# Mutating a nanobody against a bacterial four-helix bundle protein

Target sequence: MMSASEQGVSEVALRSHRDLKVWQIALDMTETLYRTTADWPKSEQYGLVSQVRRAAVSVPANIAEGAGRRTSGEFAHFIGIARGSLAELETLLIIARRLGYIEEPSFRAIMDDLFELGRMTTGLLKSLSERR

Starting nanobody (VHH): EVQLVESGGGLVQPGGSLRLSCAASGFTFSSYFMSWVRQAPGKGLEWIGTIARSGITIYNPSLKSLVTISRDNSKNTLYLQMNSLRAEDTATYYCAADNGDYSGFLIIDYDYWGQGTTVTVSS

In silico complex, binder last:
Amino acid sequence: MMSASEQGVSEVALRSHRDLKVWQIALDMTETLYRTTADWPKSEQYGLVSQVRRAAVSVPANIAEGAGRRTSGEFAHFIGIARGSLAELETLLIIARRLGYIEEPSFRAIMDDLFELGRMTTGLLKSLSERR
Amino acid sequence: EVQLVESGGGLVQPGGSLRLSCAASGFTFSSYFMSWVRQAPGKGLEWIGTIARSGITIYNPSLKSLVTISRDNSKNTLYLQMNSLRAEDTATYYCAADNGDYSGFLIIDYDYWGQGTTVTVSS
């Protein structure tokens, strides 16, 4: 016997990392950082540019990796790695700002992205530990 | 009591534009992510986009060129601007709010939902 709620839209979300708000915001930030670093001095190509871009890609990549894993504990592990990359990005961007590579409006916009991702990943970690 | 009240729906010609509003009360609006979601007749929910507390906005890629989401924290109001409307944009449009703690499920992780406002795109 089937009991169906005709009001029911499926409450089960898709299990793709693409459904994660935190992944979407991280991907947007990564694109912004690639565009932002494009105008930095050529002497930084294998210095700060390389380091910023690597750390930027690491954030959405680790979120996606964790989302593809079987358990909440594995997901949380990769979210932790992504948070490490956020801290690295903050440091690198502060250095770049002090060196004059980023102007204040762009710097603030990117730091707002980092702040949001930091809060979102903290909330996601809390949620994952409560669901274990 | 939390309330989200959408307005601005109605009948519009194909190719037209429409601006929806969502008035929020009963929670600290500036501390919440705000989202627009729509449901066409006989279809499932479709996420349109989300605007973060800071104003950073993400969109459903299939809709990104057609819509703009904004918020005015001083008026506790969320907005959806829609342009170049087509018959397939006929739907009930909902605003939704979440505190960002459950960022994994764009459509079903909202703490609060509005009642919806209906947009009909028809000649």

The site on this four-helix bundle protein combined acidic residues (Asp19, Asp113, Glu116), basic ones (Lys21, Arg119) and hydrophobic ones (Ile25, Met120). The nanobody began with CDR1 against Met120, CDR2 spanning Ile25 to Glu116, and CDR3 beside Asp19 and Lys21. Numbering is sequential along each chain, with no antibody scheme applied.

All structures and outcomes here were computed rather than measured, so real binding may differ.

## Step 1: Ser103 to Lys

Ser103, in the binder's CDR3, had no consistent contact with the target. The predicted call for Lys was a large reduction in binding.

The variant could not be placed confidently, so no contacts explained the loss. The starting design remained the current lead.

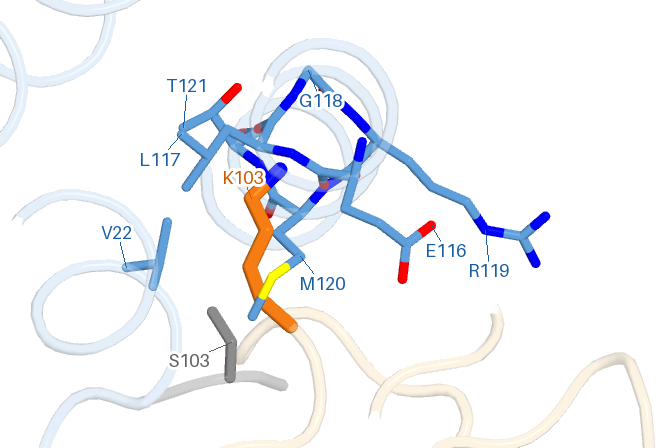
Ser103 (gray) to Lys (orange), overlaid on the earlier pose, with target residues including Glu116, Arg119 and Met120 in blue. Throughout, dashed lines are the polar contacts of just the one model drawn; the text follows the consensus of the predictions, so the two can differ.

## Step 2: Leu106 to Arg and Ile108 to Phe

In CDR3, Leu106 rested against target Asp19 and Ile108 against target Val12. Given both mutations, the nanobody was expected to bind far better, and this became the current lead.

The pose shifted. Arg106 formed a salt bridge with target Asp19, touched Leu20 and hydrogen-bonded to the backbone of Leu14 and Ser16, while Phe108 met target Val9. Arginine plausibly suited a loop offering an acid and backbone carbonyls, though this step did not separate the two mutations.

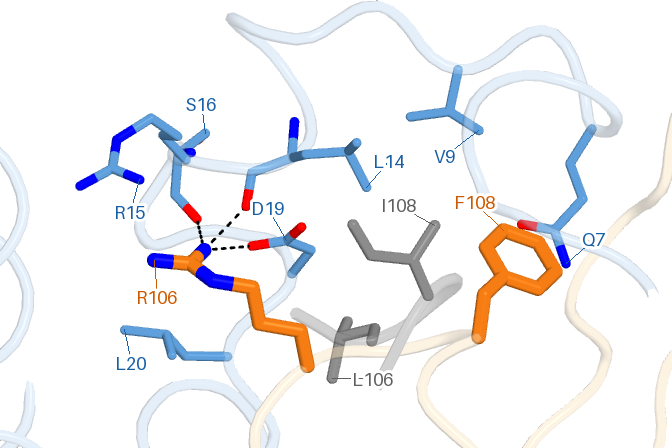
Leu106 to Arg and Ile108 to Phe, with target Val9, Leu14, Ser16, Asp19 and Leu20.

## Step 3: Ile107 to Asp

CDR3's Ile107 lay against target Asp19, and their backbones shared a hydrogen bond. With Asp, predicted affinity worsened sharply, and the mutation was dropped.

No reliable pose emerged. Setting one carboxylate beside another probably caused repulsion.

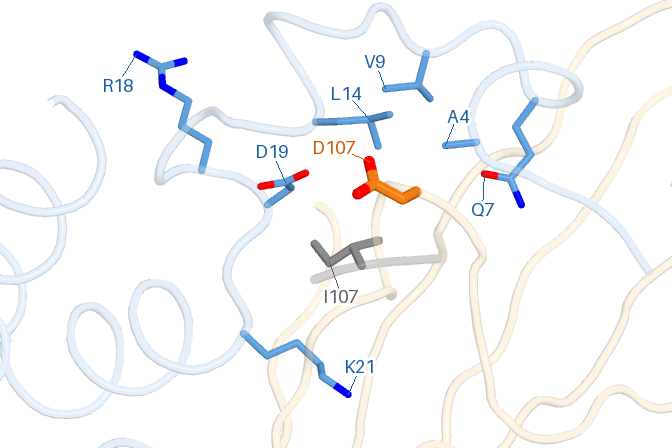
Ile107 to Asp, overlaid on the earlier pose, with target Arg18, Asp19 and Lys21.

## Step 4: Ile56 to Arg

Ile56, in CDR2, touched target Ile25, Asp113 and Glu116. On this prediction, Arg made binding stronger, and it joined the current lead.

Arg56 still touched target Ile25, but also reached Asp28, hydrogen-bonded to Thr32 and formed a salt bridge with Asp113. Binder Arg53 and Ser54 gained contacts too. A long, positively charged side chain seemed a better match for this acidic patch.

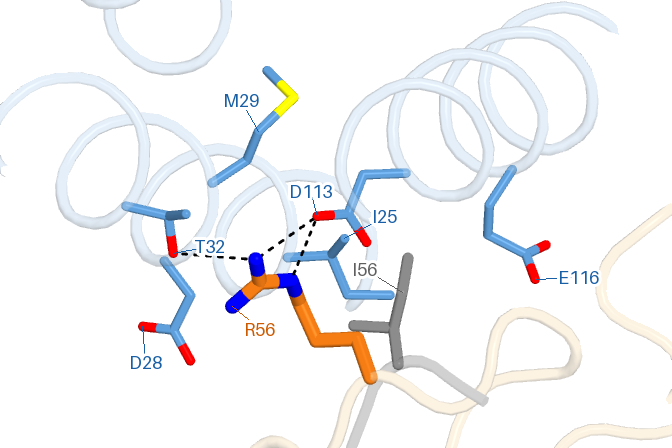
Ile56 to Arg, with target Ile25, Asp28, Thr32 and Asp113.

## Step 5: Phe33 to Leu and Arg106 to Leu

CDR1's Phe33 contacted target Glu116 and Met120, while Arg106 engaged target Ser16, Asp19 and Leu20. The prediction for the pair was reduced binding, so the current lead stood.

Leu33 retained only target Met120. Leu106 kept its packing and gained a backbone hydrogen bond with target Lys21, but lost the bond to Ser16. Losing arginine's polar tip was a plausible cause, although two positions changed at once.

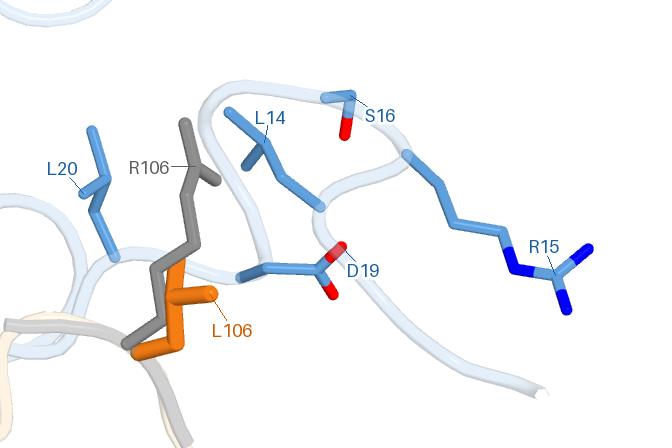
Arg106 to Leu, with target Ser16, Asp19 and Leu20.

## Step 6: Tyr110 to Asp

Tyr110, in CDR3, made no lasting target contact. Given Asp, the nanobody was expected to bind about the same, and the current lead kept Tyr.

Asp110 formed a salt bridge with target Lys21, while binder Ile58 lost contact with that lysine and other contacts reshuffled. The gains and losses may have cancelled out.

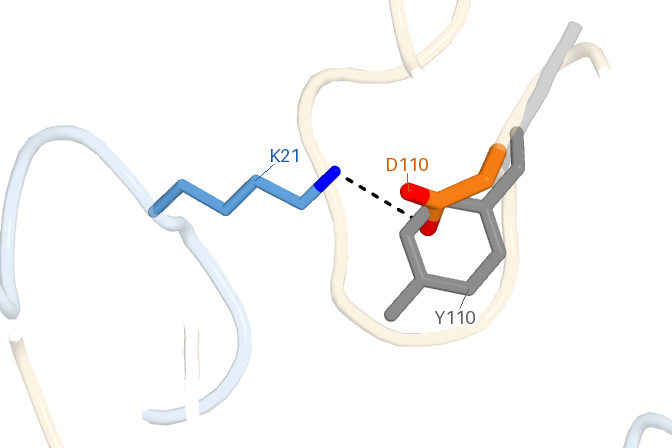
Tyr110 to Asp, with target Lys21.

## Step 7: Phe33 to Leu and Tyr110 to Asp

Phe33 again started against target Glu116 and Met120, and Tyr110 without a steady partner. With both mutated, predicted affinity improved, and both entered the current lead.

Leu33 touched target Met120, and Asp110 paired with target Lys21. Binder Arg56 gained a salt bridge to target Asp28, and binder Ser54 a hydrogen bond to target Asp113. Since Asp110 alone was neutral, Leu33 appeared helpful in its company, perhaps because a smaller side chain let CDR2 settle.

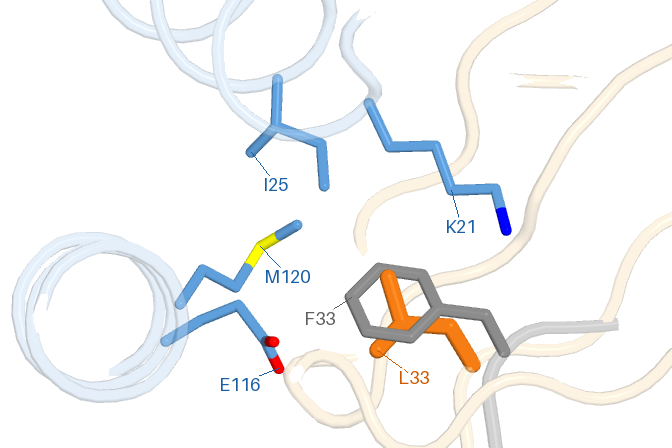
Phe33 to Leu, with target Lys21, Ile25, Glu116 and Met120.

## Step 8: Leu33 to Arg and Arg53 to Lys

Leu33 sat on target Met120, and CDR2's Arg53 formed a salt bridge with target Glu116, close to Arg119. As modelled, the two mutations made binding weaker, and neither was kept.

Arg33 now paired with target Glu116, while Lys53 lost that salt bridge yet stayed near the positive Arg119. The bridge had merely moved, possibly at the cost of putting a charge beside hydrophobic Met120.

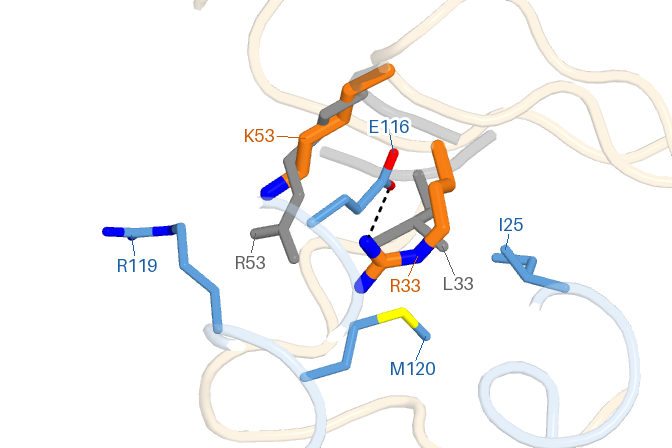
Leu33 to Arg and Arg53 to Lys, with target Glu116, Arg119 and Met120.

## Step 9: Arg106 to Ser

Arg106 hydrogen-bonded to the backbone of target Ser16 and leaned on Leu20. The predicted call for Ser was much weaker binding, so Arg stayed.

Ser106 only grazed target Asp19, and binder Gly104 lost its backbone hydrogen bond with target Lys21. Serine was probably too short to anchor CDR3 to this loop.

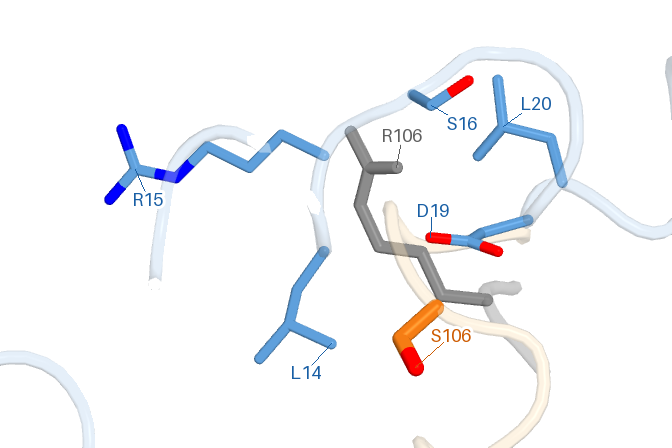
Arg106 to Ser, with target Ser16, Asp19 and Leu20.

## Step 10: Asp98 to Lys and Arg106 to His

In CDR3, Asp98 paired with target Lys21, and Arg106 held target Ser16 and Leu20. Given these mutations, the nanobody was expected to bind far worse, and both were discarded.

The pose was too uncertain to read. Lys98 may have repelled target Lys21, and histidine lacks arginine's reach, so either could have been responsible.

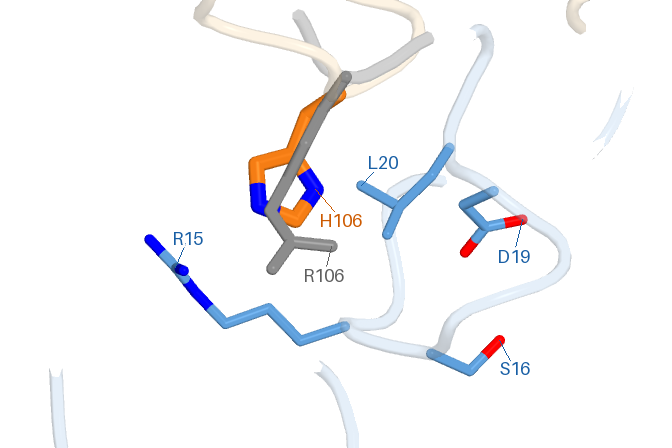
Arg106 to His, with target Arg15, Ser16, Asp19 and Leu20.

## Step 11: Tyr102 to Ala

CDR3's Tyr102 rested on target Ser127. With Ala, computed affinity was roughly maintained, and the current lead was unchanged.

Ala102 just brushed target Gly123, while binder Asp101 gained a salt bridge with target Arg119. Perhaps the ring contributed little, or the bridge made up for it.

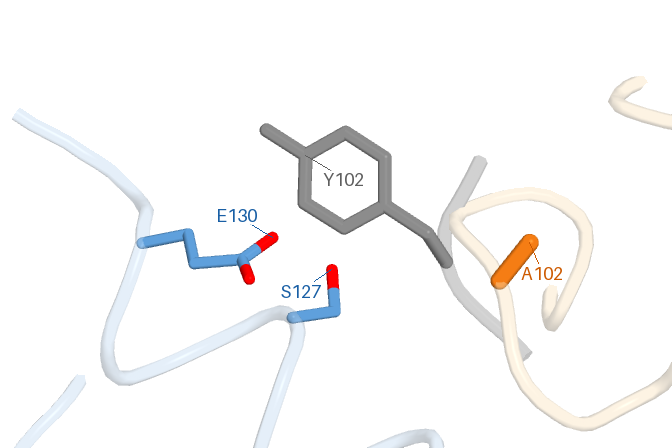
Tyr102 to Ala, with target Ser127 and Glu130.

## Step 12: Arg56 to Ile and Asn99 to Asp

Arg56 bridged target Asp28 and Asp113 and hydrogen-bonded to Thr32, whereas CDR3's Asn99 had no regular target partner. On this prediction, the pair weakened binding and was not retained.

The pose moved, and Ile56 lay against target Ile25, Asp28 and Asp113 without those polar bonds. Their loss was the likelier cause, although Asp99, still out of contact, could have acted indirectly.

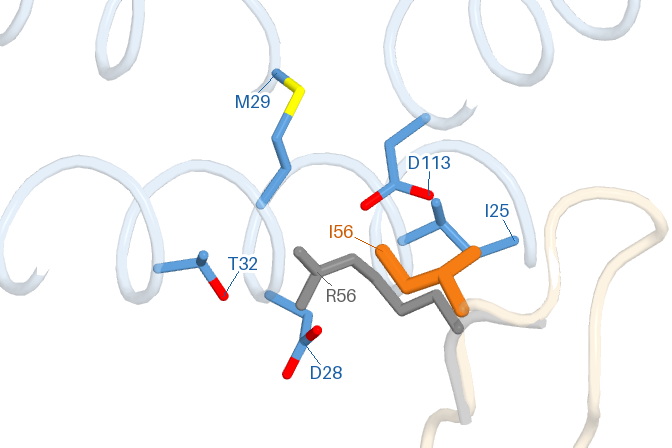
Arg56 to Ile, with target Ile25, Asp28, Thr32 and Asp113.

## Step 13: Ile58 to Asn and Phe105 to Tyr

CDR2's Ile58 covered target Gln24, Ile25 and Asp28. CDR3's Phe105 touched target Leu20 and Leu124 and bonded backbone to backbone with Lys21. The prediction was a steep drop in binding, and the pair was dropped.

No dependable placement was found. Both mutations added polarity beside hydrophobic target residues, which may have spoiled the packing.

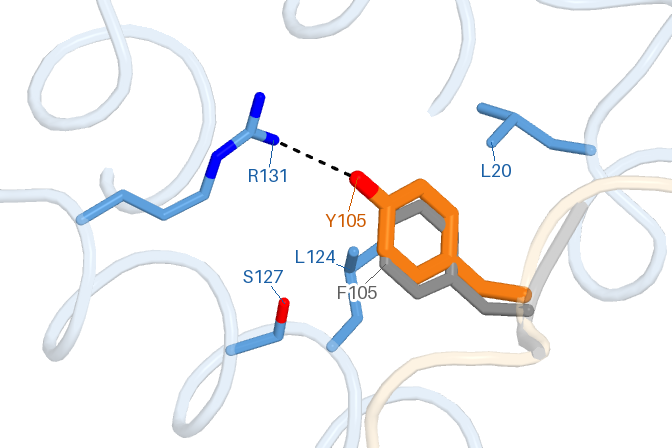
Phe105 to Tyr, with target Leu20, Leu124, Ser127 and Arg131.

## Step 14: Ala52 to Val and Arg56 to His

In CDR2, Ala52 touched target Glu116, and Arg56 paired with target Asp28 and Asp113. Given Val and His, the nanobody was expected to bind worse, so the current lead held.

Val52 added contact with target Ile25, and His56 made hydrogen bonds to both aspartates in place of salt bridges. Mostly neutral histidine probably served those acids less well, though Val52 may have shared the blame.

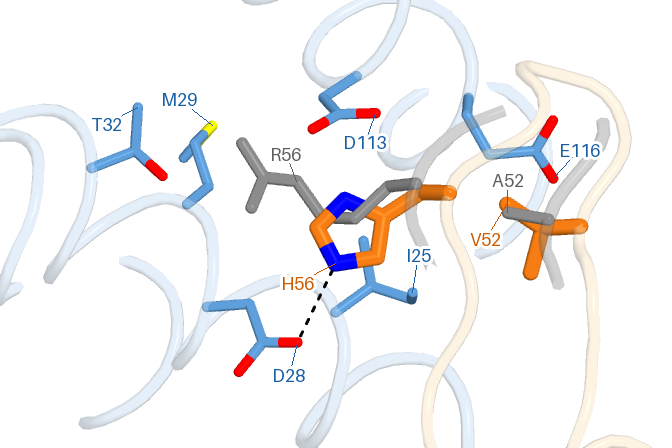
Ala52 to Val and Arg56 to His, with target Ile25, Asp28, Asp113 and Glu116.

## Step 15: Arg53 to Lys and Ser54 to Asn

Arg53 paired with target Glu116, while its neighbour Ser54 touched target Asp112 and hydrogen-bonded with Asp113 and Glu116. Predicted affinity worsened greatly, and neither mutation was carried forward.

With no trustworthy pose, the cause was unclear. This closely bonded part of CDR2 may not have tolerated even modest changes in shape.

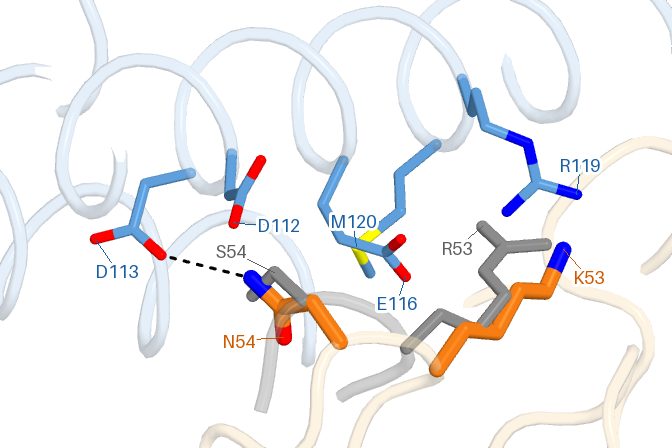
Arg53 to Lys and Ser54 to Asn, with target Asp112, Asp113, Glu116 and Arg119.

## Step 16: Ala52 to His and Asp110 to Lys

Ala52 sat against target Glu116, and Asp110 paired with target Lys21. As modelled, these mutations made binding far weaker, and both were set aside.

The complex could not be modelled with confidence. His52 may have crowded the interface, or Lys110 may have repelled the target's lysine.

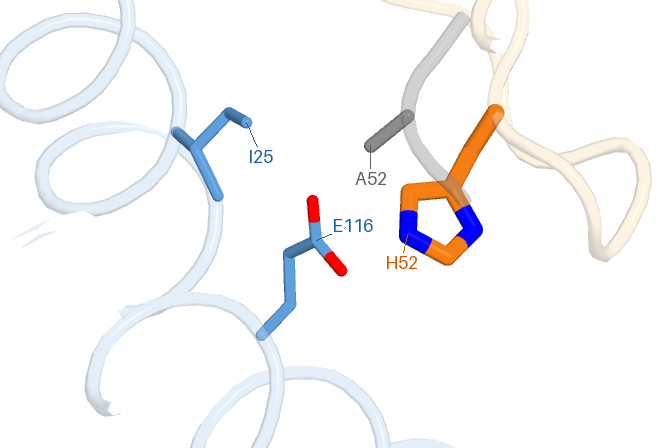
Ala52 to His, with target Ile25 and Glu116.

## Step 17: Arg56 to Gln

Arg56 contacted target Met29 and Thr32 as well as bridging Asp28 and Asp113. The predicted call for Gln was a large reduction in binding, so Arg remained.

Gln56 hydrogen-bonded to target Asp28 and the Ile25 backbone but could form no salt bridges. This single mutation suggested that hydrogen bonding could not replace arginine's charge and reach.

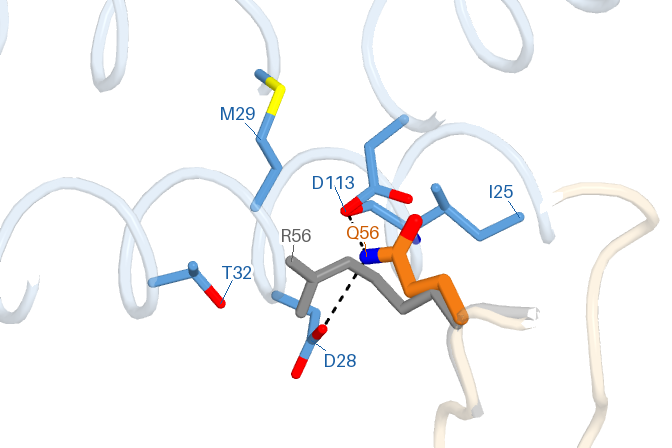
Arg56 to Gln, with target Ile25, Asp28, Thr32 and Asp113.

## The final design and what the target wants

The best design came from step 7 and was predicted to bind far better than the start. It carried Phe33 to Leu, Ile56 to Arg, Leu106 to Arg, Ile108 to Phe and Tyr110 to Asp.

Final sequence: EVQLVESGGGLVQPGGSLRLSCAASGFTFSSYLMSWVRQAPGKGLEWIGTIARSGRTIYNPSLKSLVTISRDNSKNTLYLQMNSLRAEDTATYYCAADNGDYSGFRIFDDDYWGQGTTVTVSS

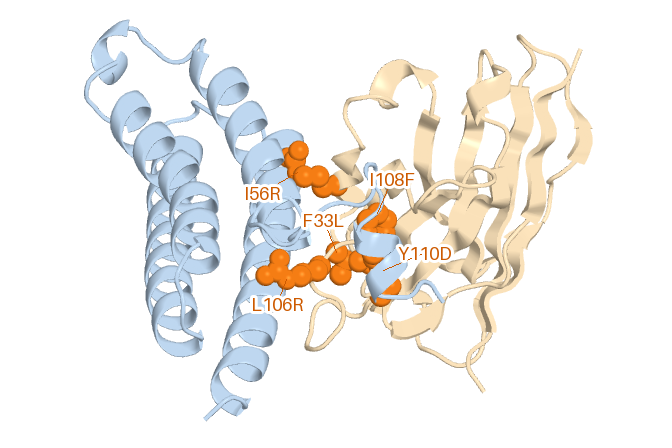
The final complex, with the target pale blue, the binder pale orange and side chains that differ from the start as orange spheres.

The predictions most clearly favored two binder arginines: Arg56 between target Asp28 and Asp113, and Arg106 reaching the target's Ser16 backbone and Leu20. They also favored Leu33 on target Met120 when Asp110 joined Asp98 around target Lys21. Phe108 was never tested alone, and the Tyr102 ring looked dispensable.

Less directly, paired mutations supported keeping a small Ala52, with Arg53 and Ser54, near target Glu116, along with hydrophobic Ile58 on target Ile25 and Phe105 on target Leu20 and Leu124. The predictions argued against shorter, uncharged side chains at binder positions 56 and 106, Asp at 107 beside target Asp19, Lys at 103 and, probably, positive charges facing target Lys21.